The target is a bacterial 1,4-dihydroxy-2-naphthoyl-CoA synthase.

Target sequence: MQREGATAPAPDDPHEGIEDCMKPVIARVNGYAVGGGNHLAYFADFTIACEEHAQFAQVGPRVGSPAAGHAVAYLTHVVGAKKAKEIWMLCRRYRAQAALAMGLINAAVPHDKLDDEVDRWCAELMQRSPGCLKILKASFRTVYQPLREASRRDWVQEFAPDLYRSGEADEGKNAFLERREPDFSRFPR

Starting minibinder: SDDKNRVPIAELWATDSNGEPRIVKIVLSSDMNIIVTVQDDVQLVVPPDDDDGILVVSTDYDKGKLRIEIKNVLTGRAYILRL

Computed backbone of the complex, before any changes:
């Protein structure tokens, strides 16, 4: 029996199911797509959002939850390096029109038109050769697959080995669950 | 065993319709099931299928309620979690 721990995906790569799925994946966003939800939004093949209600943000650095590697860097392919760093490092929130303008999503529509728009995209996809769509989706993997494999490393141990031991990673979750602001001032820079 | 192809955990930090904070996780297991947990309790398991189709993954904050839906549009099979 081969040990699985050495080959297991890093815990901070939540998106690989979307990348590896042979079906087109549409993210339909009618609310908050924050943290892991934002990963789903930018790793989906397409993202269609409600103008009124959709919000996009990353949360990890705000709450001491580490993110690393391909899950972080892939956003560069989606919105470019400057916006990817802005989204990740500043944890800013974006409404649907700002997300559309930066290329994070494909379409932003009024709430009462959201299902119709998703249905239109699905109908177009269903008129295509399913075998050709599989080949296309698999082909897009060539952009990132070697980098995804190289990204399988222990980023926390290498760059922030005390993150969990010091309590820094717990501060954000505790503050969120306790409905207070986190305080990172006691942790070394 | 194909556990090395396992998809990592996705995590959503959200407020439910009663204003309570919730941590929602979405995992693709080594058996290719999509598993959704709330506060680490399994709430939804979406089994793999071999059917063609298009997956629509919906995240909703509908009238103060968090809703997650995973639907194969071709087959009509859908899995819904509401908080």
């Amino acid at each position: 029996m081969q040990r699985e721990g050495a080959t297991a995906p890093a815990p901070d790569d939540p998106h690989e199911g979307i990348e590896d799925c042979m079906k087109p994946v549409i993210a339909r966003v009618n609310g908050y797509a924050v943290g892991g939800g934002n990963h789903l939004a930018y790793f989906a093949d397409f993202t269609i959002a409600c103008e009124e209600h959709a919000q996009f943000a990353q949360v990890g650095p705000r709450v001491g939850s580490p993110a690393a590697g391909h899950a972080v860097a892939y956003l560069t392919h989606v919105v470019g390096a400057k916006k990817a760093k802005e989204i990740w490092m500043l944890c800013r929130r974006y409404r649907a029109q700002a997300a559309l303008a930066m290329g994070l999503i494909n379409a932003a529509v009024p709430h009462d038109k959201l299902d119709d728009e998703v249905d239109r995209w699905c109908a177009e996809l269903m008129q295509r050769s399913p075998g050709c769509l599989k080949i296309l989706k698999a082909s897009f993997r060539t952009v990132y697959q070697p980098l995804r494999e190289a990204s399988r490393r222990d980023w926390v141990q290498e760059f922030a080995p005390d993150l969990y031991r010091s309590g820094e990673a717990d501060e954000g979750k505790n503050a969120f669950l306790e409905r207070r602001e986190p305080d990172f001032s006691r942790f070394p820079r | 065993s194909d556990d090395k192809n396992r998809v990592p955990i996705a995590e959503l930090w959200a407020t439910d319709s009663n204003g309570e904070p919730r941590i929602v996780k979405i995992v693709l297991s080594s058996d290719m099931n999509i598993i959704v947990t709330v506060q680490d309790d399994v709430q939804l398991v979406v089994p793999p299928d071999d059917d063609d189709g298009i997956l629509v993954v919906s995240t909703d904050y509908d009238k103060g309620k968090l809703r997650i839906e995973i639907k194969n549009v071709l087959t009509g099979r859908a899995y819904i979690l509401r908080l």

Every structure and effect on binding below is a computed best guess, and none has been measured.

For the binder mutant Ser1→Tyr + Ser58→Glu, predicted affinity falls relative to the starting design, our first incumbent. Ser1 has no stable contact, while Ser58, on strand 5, rests against target Arg28. Glutamate beside arginine sounds attractive, but the mutant cannot be placed reliably on the target, and neither change can be blamed alone.

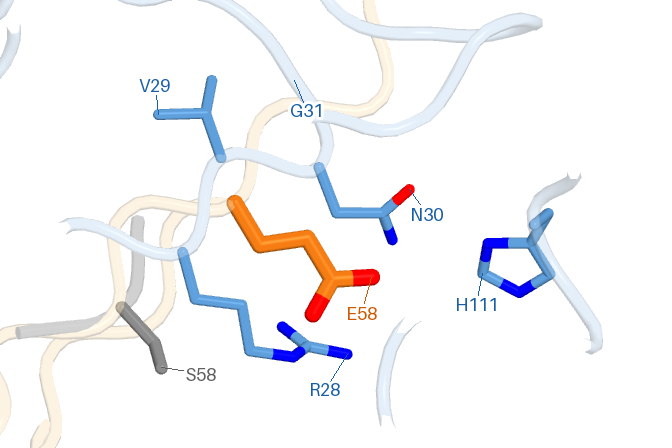
Ser58→Glu overlaid on the incumbent's pose near target Arg28 and Asn30, with the old side chain gray, the new one orange and target residues blue. Throughout, dashed lines are the polar contacts of just the one model drawn; only those that persist from model to model count as bonds in the text.

Here Pro8→Ile lowers predicted binding. The binder's loop proline lies against target Pro14, and the mutant's placement is uncertain. Proline's rigid backbone may help shape this loop.

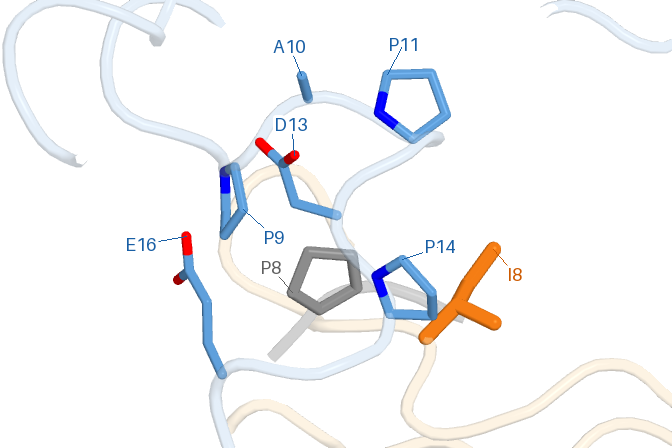
Pro8→Ile overlaid on the incumbent's pose, near target Asp13, Pro14 and Glu16.

In the Gly19→Gln mutant, modelled recognition of the target about equals the incumbent's. This strand 2 position keeps its backbone hydrogen bond to target Arg179, which probably explains why a side chain is tolerated. The binder shifts and forms salt bridges elsewhere, without a clear benefit.

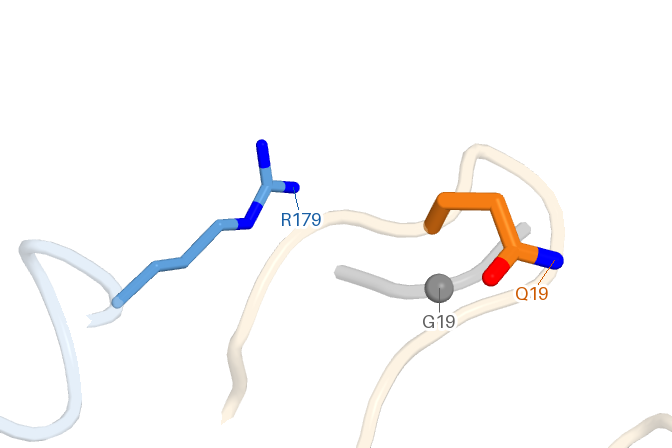
Gly19→Gln beside target Arg179.

Ser58→Tyr is expected to make the binder less potent than the incumbent. Serine's contact with target Arg28 gives way to a complex too uncertain to interpret. Both mutants with a larger residue here fare worse, so space may be limited.

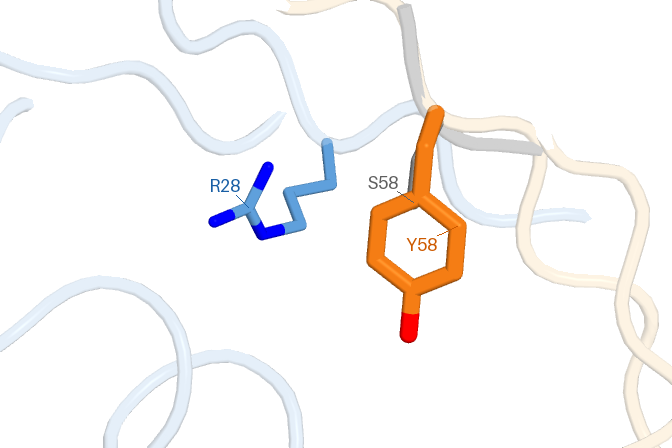
Ser58→Tyr beside target Arg28.

Try Glu11→Ala, and binding holds roughly steady, per the model. On strand 1, the glutamate only grazes target Val34, Gly36 and Gly37, whereas alanine forms a backbone hydrogen bond with Gly36. The pose moves and binder Trp13 loses target Val63, so gains and losses may cancel. The starting design remains the incumbent.

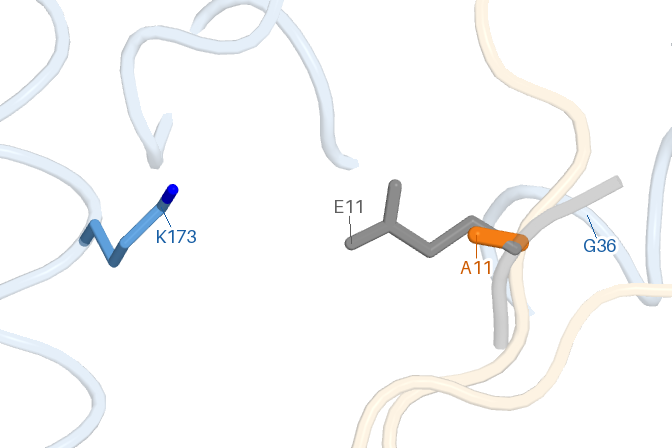
Glu11→Ala with target Gly36 and Lys173.

In the Pro48→Ile mutant, the predicted interaction is greatly strengthened. The loop proline has no lasting contact, but isoleucine sits against target Cys21 and makes a backbone hydrogen bond to target Lys23. Replacing proline frees a backbone NH and adds a branched hydrophobic group, either of which could help. The binder also resettles, bringing its Ala10 against target Gly36 and its Glu11 into a salt bridge with target Lys173. This becomes the incumbent.

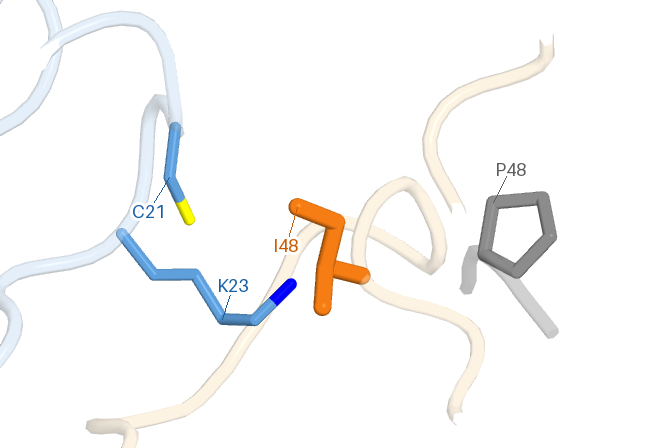
Pro48→Ile with target Cys21 and Lys23.

For Ala14→Gln + Tyr61→Leu, computed affinity falls far below the incumbent's. Binder position 14 only brushes target Phe176 either way. Tyr61, on strand 5, pairs its backbone with target Asn30 and leans on target Tyr32, while leucine holds neither. The pose shifts, and binder Glu11 loses its salt bridge. Removing the aromatic ring is the likelier cause, though that change is not tested alone.

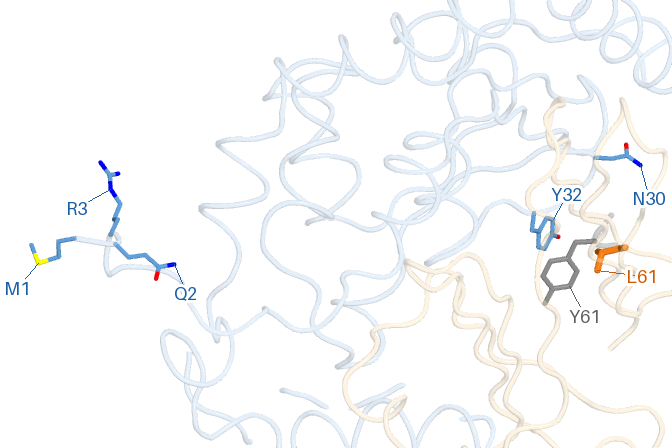
Tyr61→Leu near target Asn30 and Tyr32.

Here Val57→Ile + Thr59→Ile raises predicted binding. Both strand 5 positions keep their backbone pairing, 57 with target Ile26 and Arg28, and 59 with target Arg28 and Asn30. Both new side chains reach target Leu40, and Ile57 also meets target Ile18 and Val25. Isoleucine plausibly preserves the β-branching that suits a strand while burying more hydrophobic surface. Binder Asp51 and Asp52 also gain salt bridges to target Lys23 and Lys134, respectively. Both changes carry forward.

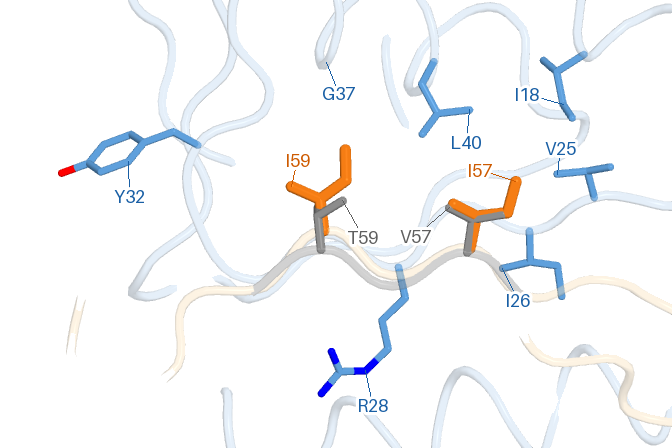
Val57→Ile + Thr59→Ile among target Ile18, Val25, Ile26, Arg28 and Leu40.

In the Leu12→Lys mutant, modelled recognition is far poorer than in the incumbent. Leucine, on strand 1, hardly reaches target Gly37, whereas lysine lies along target Tyr32 and hydrogen-bonds to it. However, the binder moves, its Arg6 losing target His15 and its Ile9 losing target Gly17 and Ile18. Leucine may matter mostly for holding the strand in place.

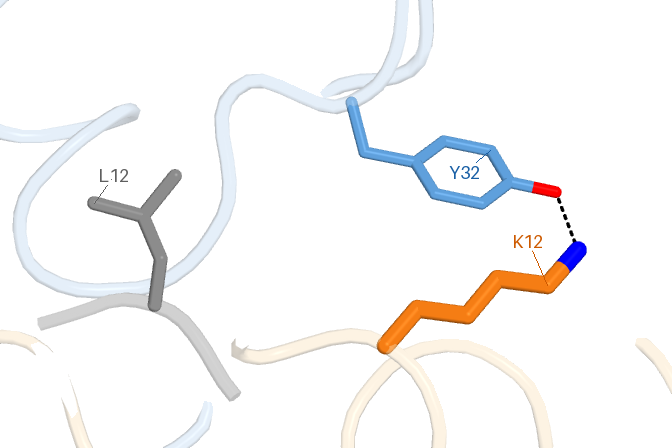
Leu12→Lys beside target Tyr32, with the incumbent overlaid on the mutant's pose.

Ala14→Ile + Ile54→Val is expected to leave the binder about as potent as the incumbent. Position 14 still just skims target Phe176. Loop residue 54 stays on the hydrophobic patch of target Pro24, Leu125 and Met126, trading Cys122 for Ile26, so the patch seems to accept either branched side chain. The incumbent stays.

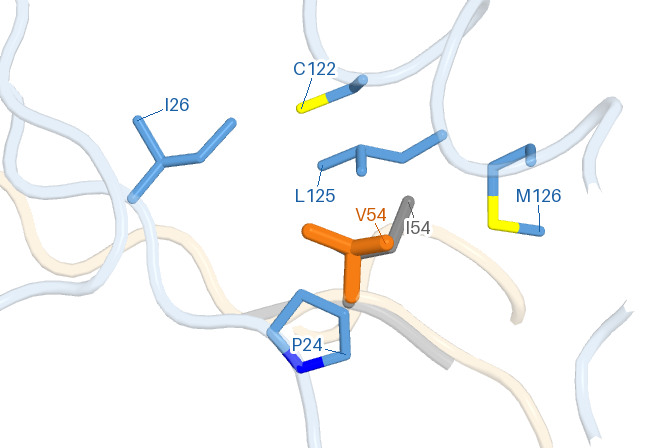
Ile54→Val among target Pro24, Ile26, Cys122, Leu125 and Met126.

Try Glu11→Asp, and binding drops sharply, per the model. Aspartate retains the backbone bond to target Gly36 but loses the salt bridge to target Lys173, perhaps because it is shorter. The pose shifts, costing contacts at binder Arg6, Ile9 and Ile23. The tolerated alanine belongs to an earlier design without that bridge, which may account for the difference.

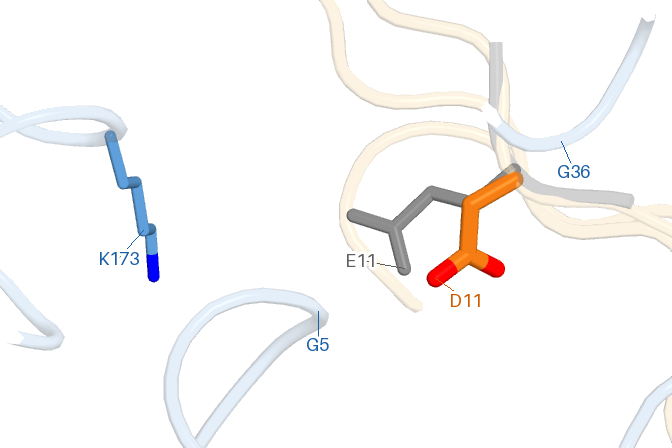
Glu11→Asp with target Gly36 and Lys173.

In the Gln43→Phe + Ile48→Val mutant, the predicted interaction is roughly preserved. Position 43, on strand 4, has no settled contact either way. Valine keeps isoleucine's contact with target Cys21 and its backbone bond to target Lys23, suggesting that a smaller branched residue suffices. Neither change is kept.

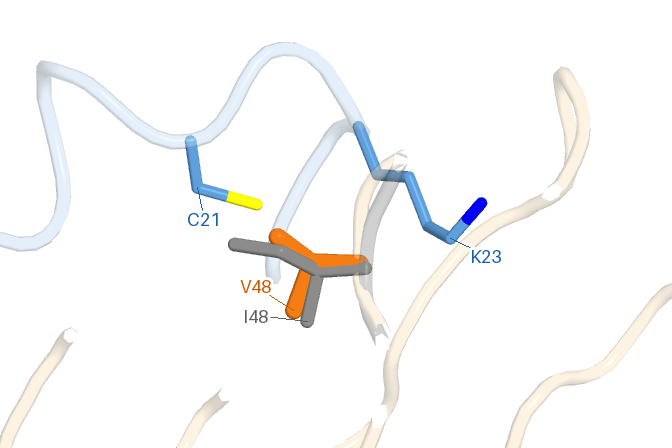
Ile48→Val with target Cys21 and Lys23.

For Leu12→Ser + Ile57→Met, computed affinity falls steeply relative to the incumbent. Methionine keeps isoleucine's contacts and adds target Ala27, while serine, like leucine, scarcely meets the target. The binder shifts, and its Arg6 and Ile9 lose the same contacts as with Leu12→Lys. That parallel casts suspicion on position 12, although losing β-branching at 57 could contribute.

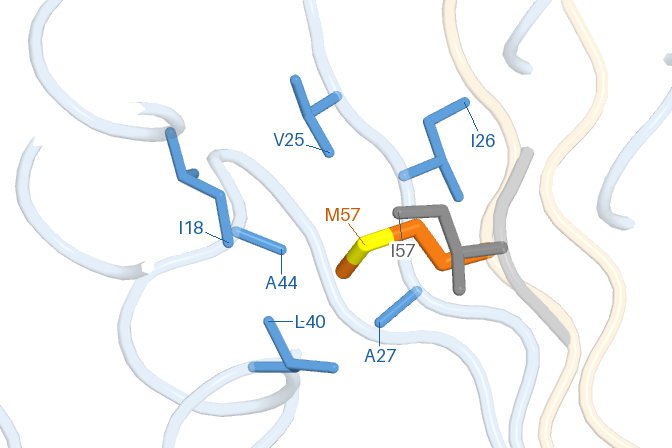
Ile57→Met among target Ile18, Val25, Ile26, Ala27 and Leu40.

Here Ala14→Ile + Ile34→Leu raises predicted binding. Local contacts do not explain it: position 14 remains at the fringe of target Phe176, and position 34, on strand 3, loosens its contact with target Ile18. Elsewhere, binder Ile9 gains backbone pairing with target His39 and Leu40, as does binder Glu11 with target Gly37. Repacking within the binder may seat strand 1 better, but neither change is isolated. Both enter the incumbent.

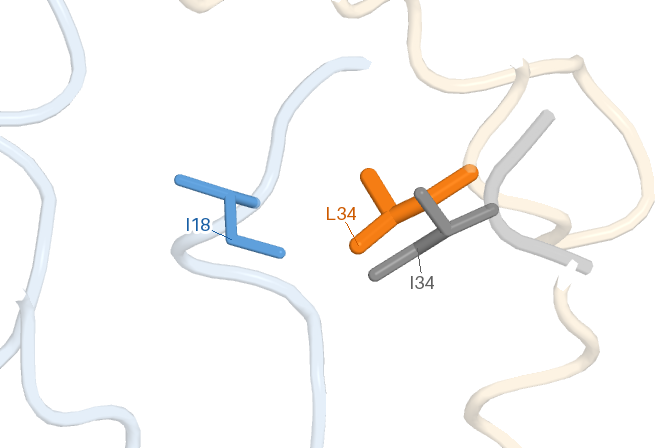
Ile34→Leu beside target Ile18.

In the Glu11→Gln + Asp40→Glu mutant, modelled recognition is much poorer than in the incumbent. Binder loop position 40 has no consistent contact in either form. At 11, the backbone bond moves from target Gly37 to Gly36, and the shifted binder loses Arg6's links to target Asp13 and His15. Glutamine looks the likelier culprit, but Glu11 has no salt bridge in this incumbent, so a broken charge pair there is not the explanation.

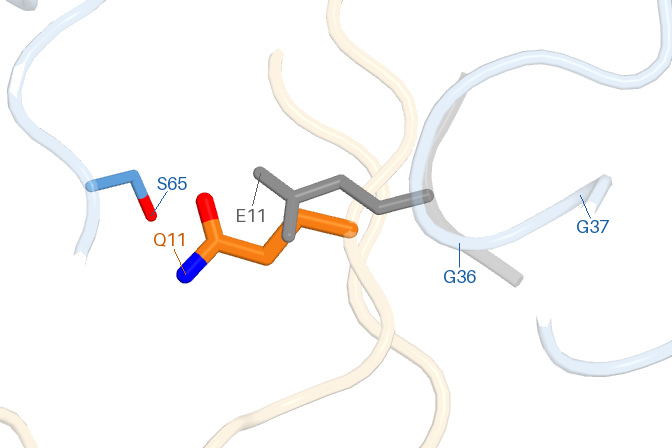
Glu11→Gln with target Gly36, Gly37 and Ser65.

Asn72→Tyr is expected to render the binder less potent than the incumbent. Asparagine, on strand 6, only grazes target Lys23, and tyrosine finds no stable partner. The salt bridges from binder Asp51 and Asp52 to target Lys23 and Lys134 disappear, suggesting that the bulky ring disturbs their loop.

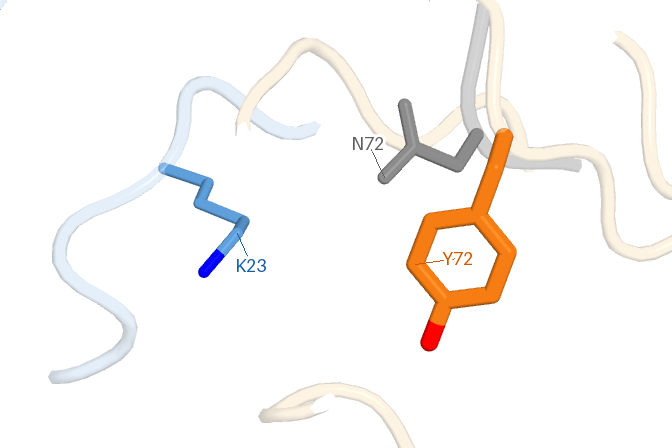
Asn72→Tyr near target Lys23.

The best design overall carries Ala14→Ile + Ile34→Leu + Pro48→Ile + Val57→Ile + Thr59→Ile. It is predicted to bind far better than the start, with a confidently modelled interface.

Its sequence: SDDKNRVPIAELWITDSNGEPRIVKIVLSSDMNLIVTVQDDVQLVVPIDDDDGILVISIDYDKGKLRIEIKNVLTGRAYILRL

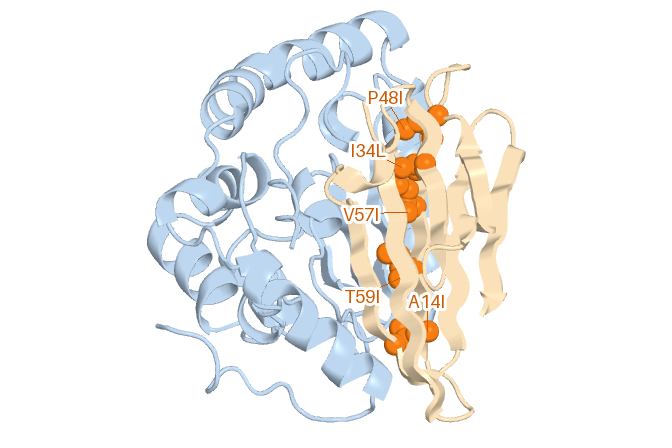
The whole final complex, with the target pale blue, the binder pale orange and side chains that differ from the start as orange spheres.

The predictions favor a binder that pairs its backbone with two stretches of this target: binder residues 55 to 61 along target Pro24 to Asn30, and binder Ile9, Glu11 and Trp13 along target Val34 to Leu40. They prefer isoleucines together at binder positions 57 and 59, and Ile14 together with Leu34. Branched hydrophobic residues suit position 48, against target Cys21, and position 54, against target Leu125 and Met126.

Around that core, binder Trp13, Pro21 and Ile23 cover target Phe176. Binder Arg6 meets target Asp13, while binder Glu20, Asp51, Asp52 and Asp60 meet target Arg179, Lys23, Lys134 and Arg28, respectively. None of these binder positions is varied, so their importance is inferred from contacts alone.

The predictions also favor keeping the binder's Pro8, glutamate at 11, and probably a hydrophobic residue at 12 and an aromatic one at 61. They argue against bulk at 58 or 72, and against gaining a local contact at the cost of unseating strand 1.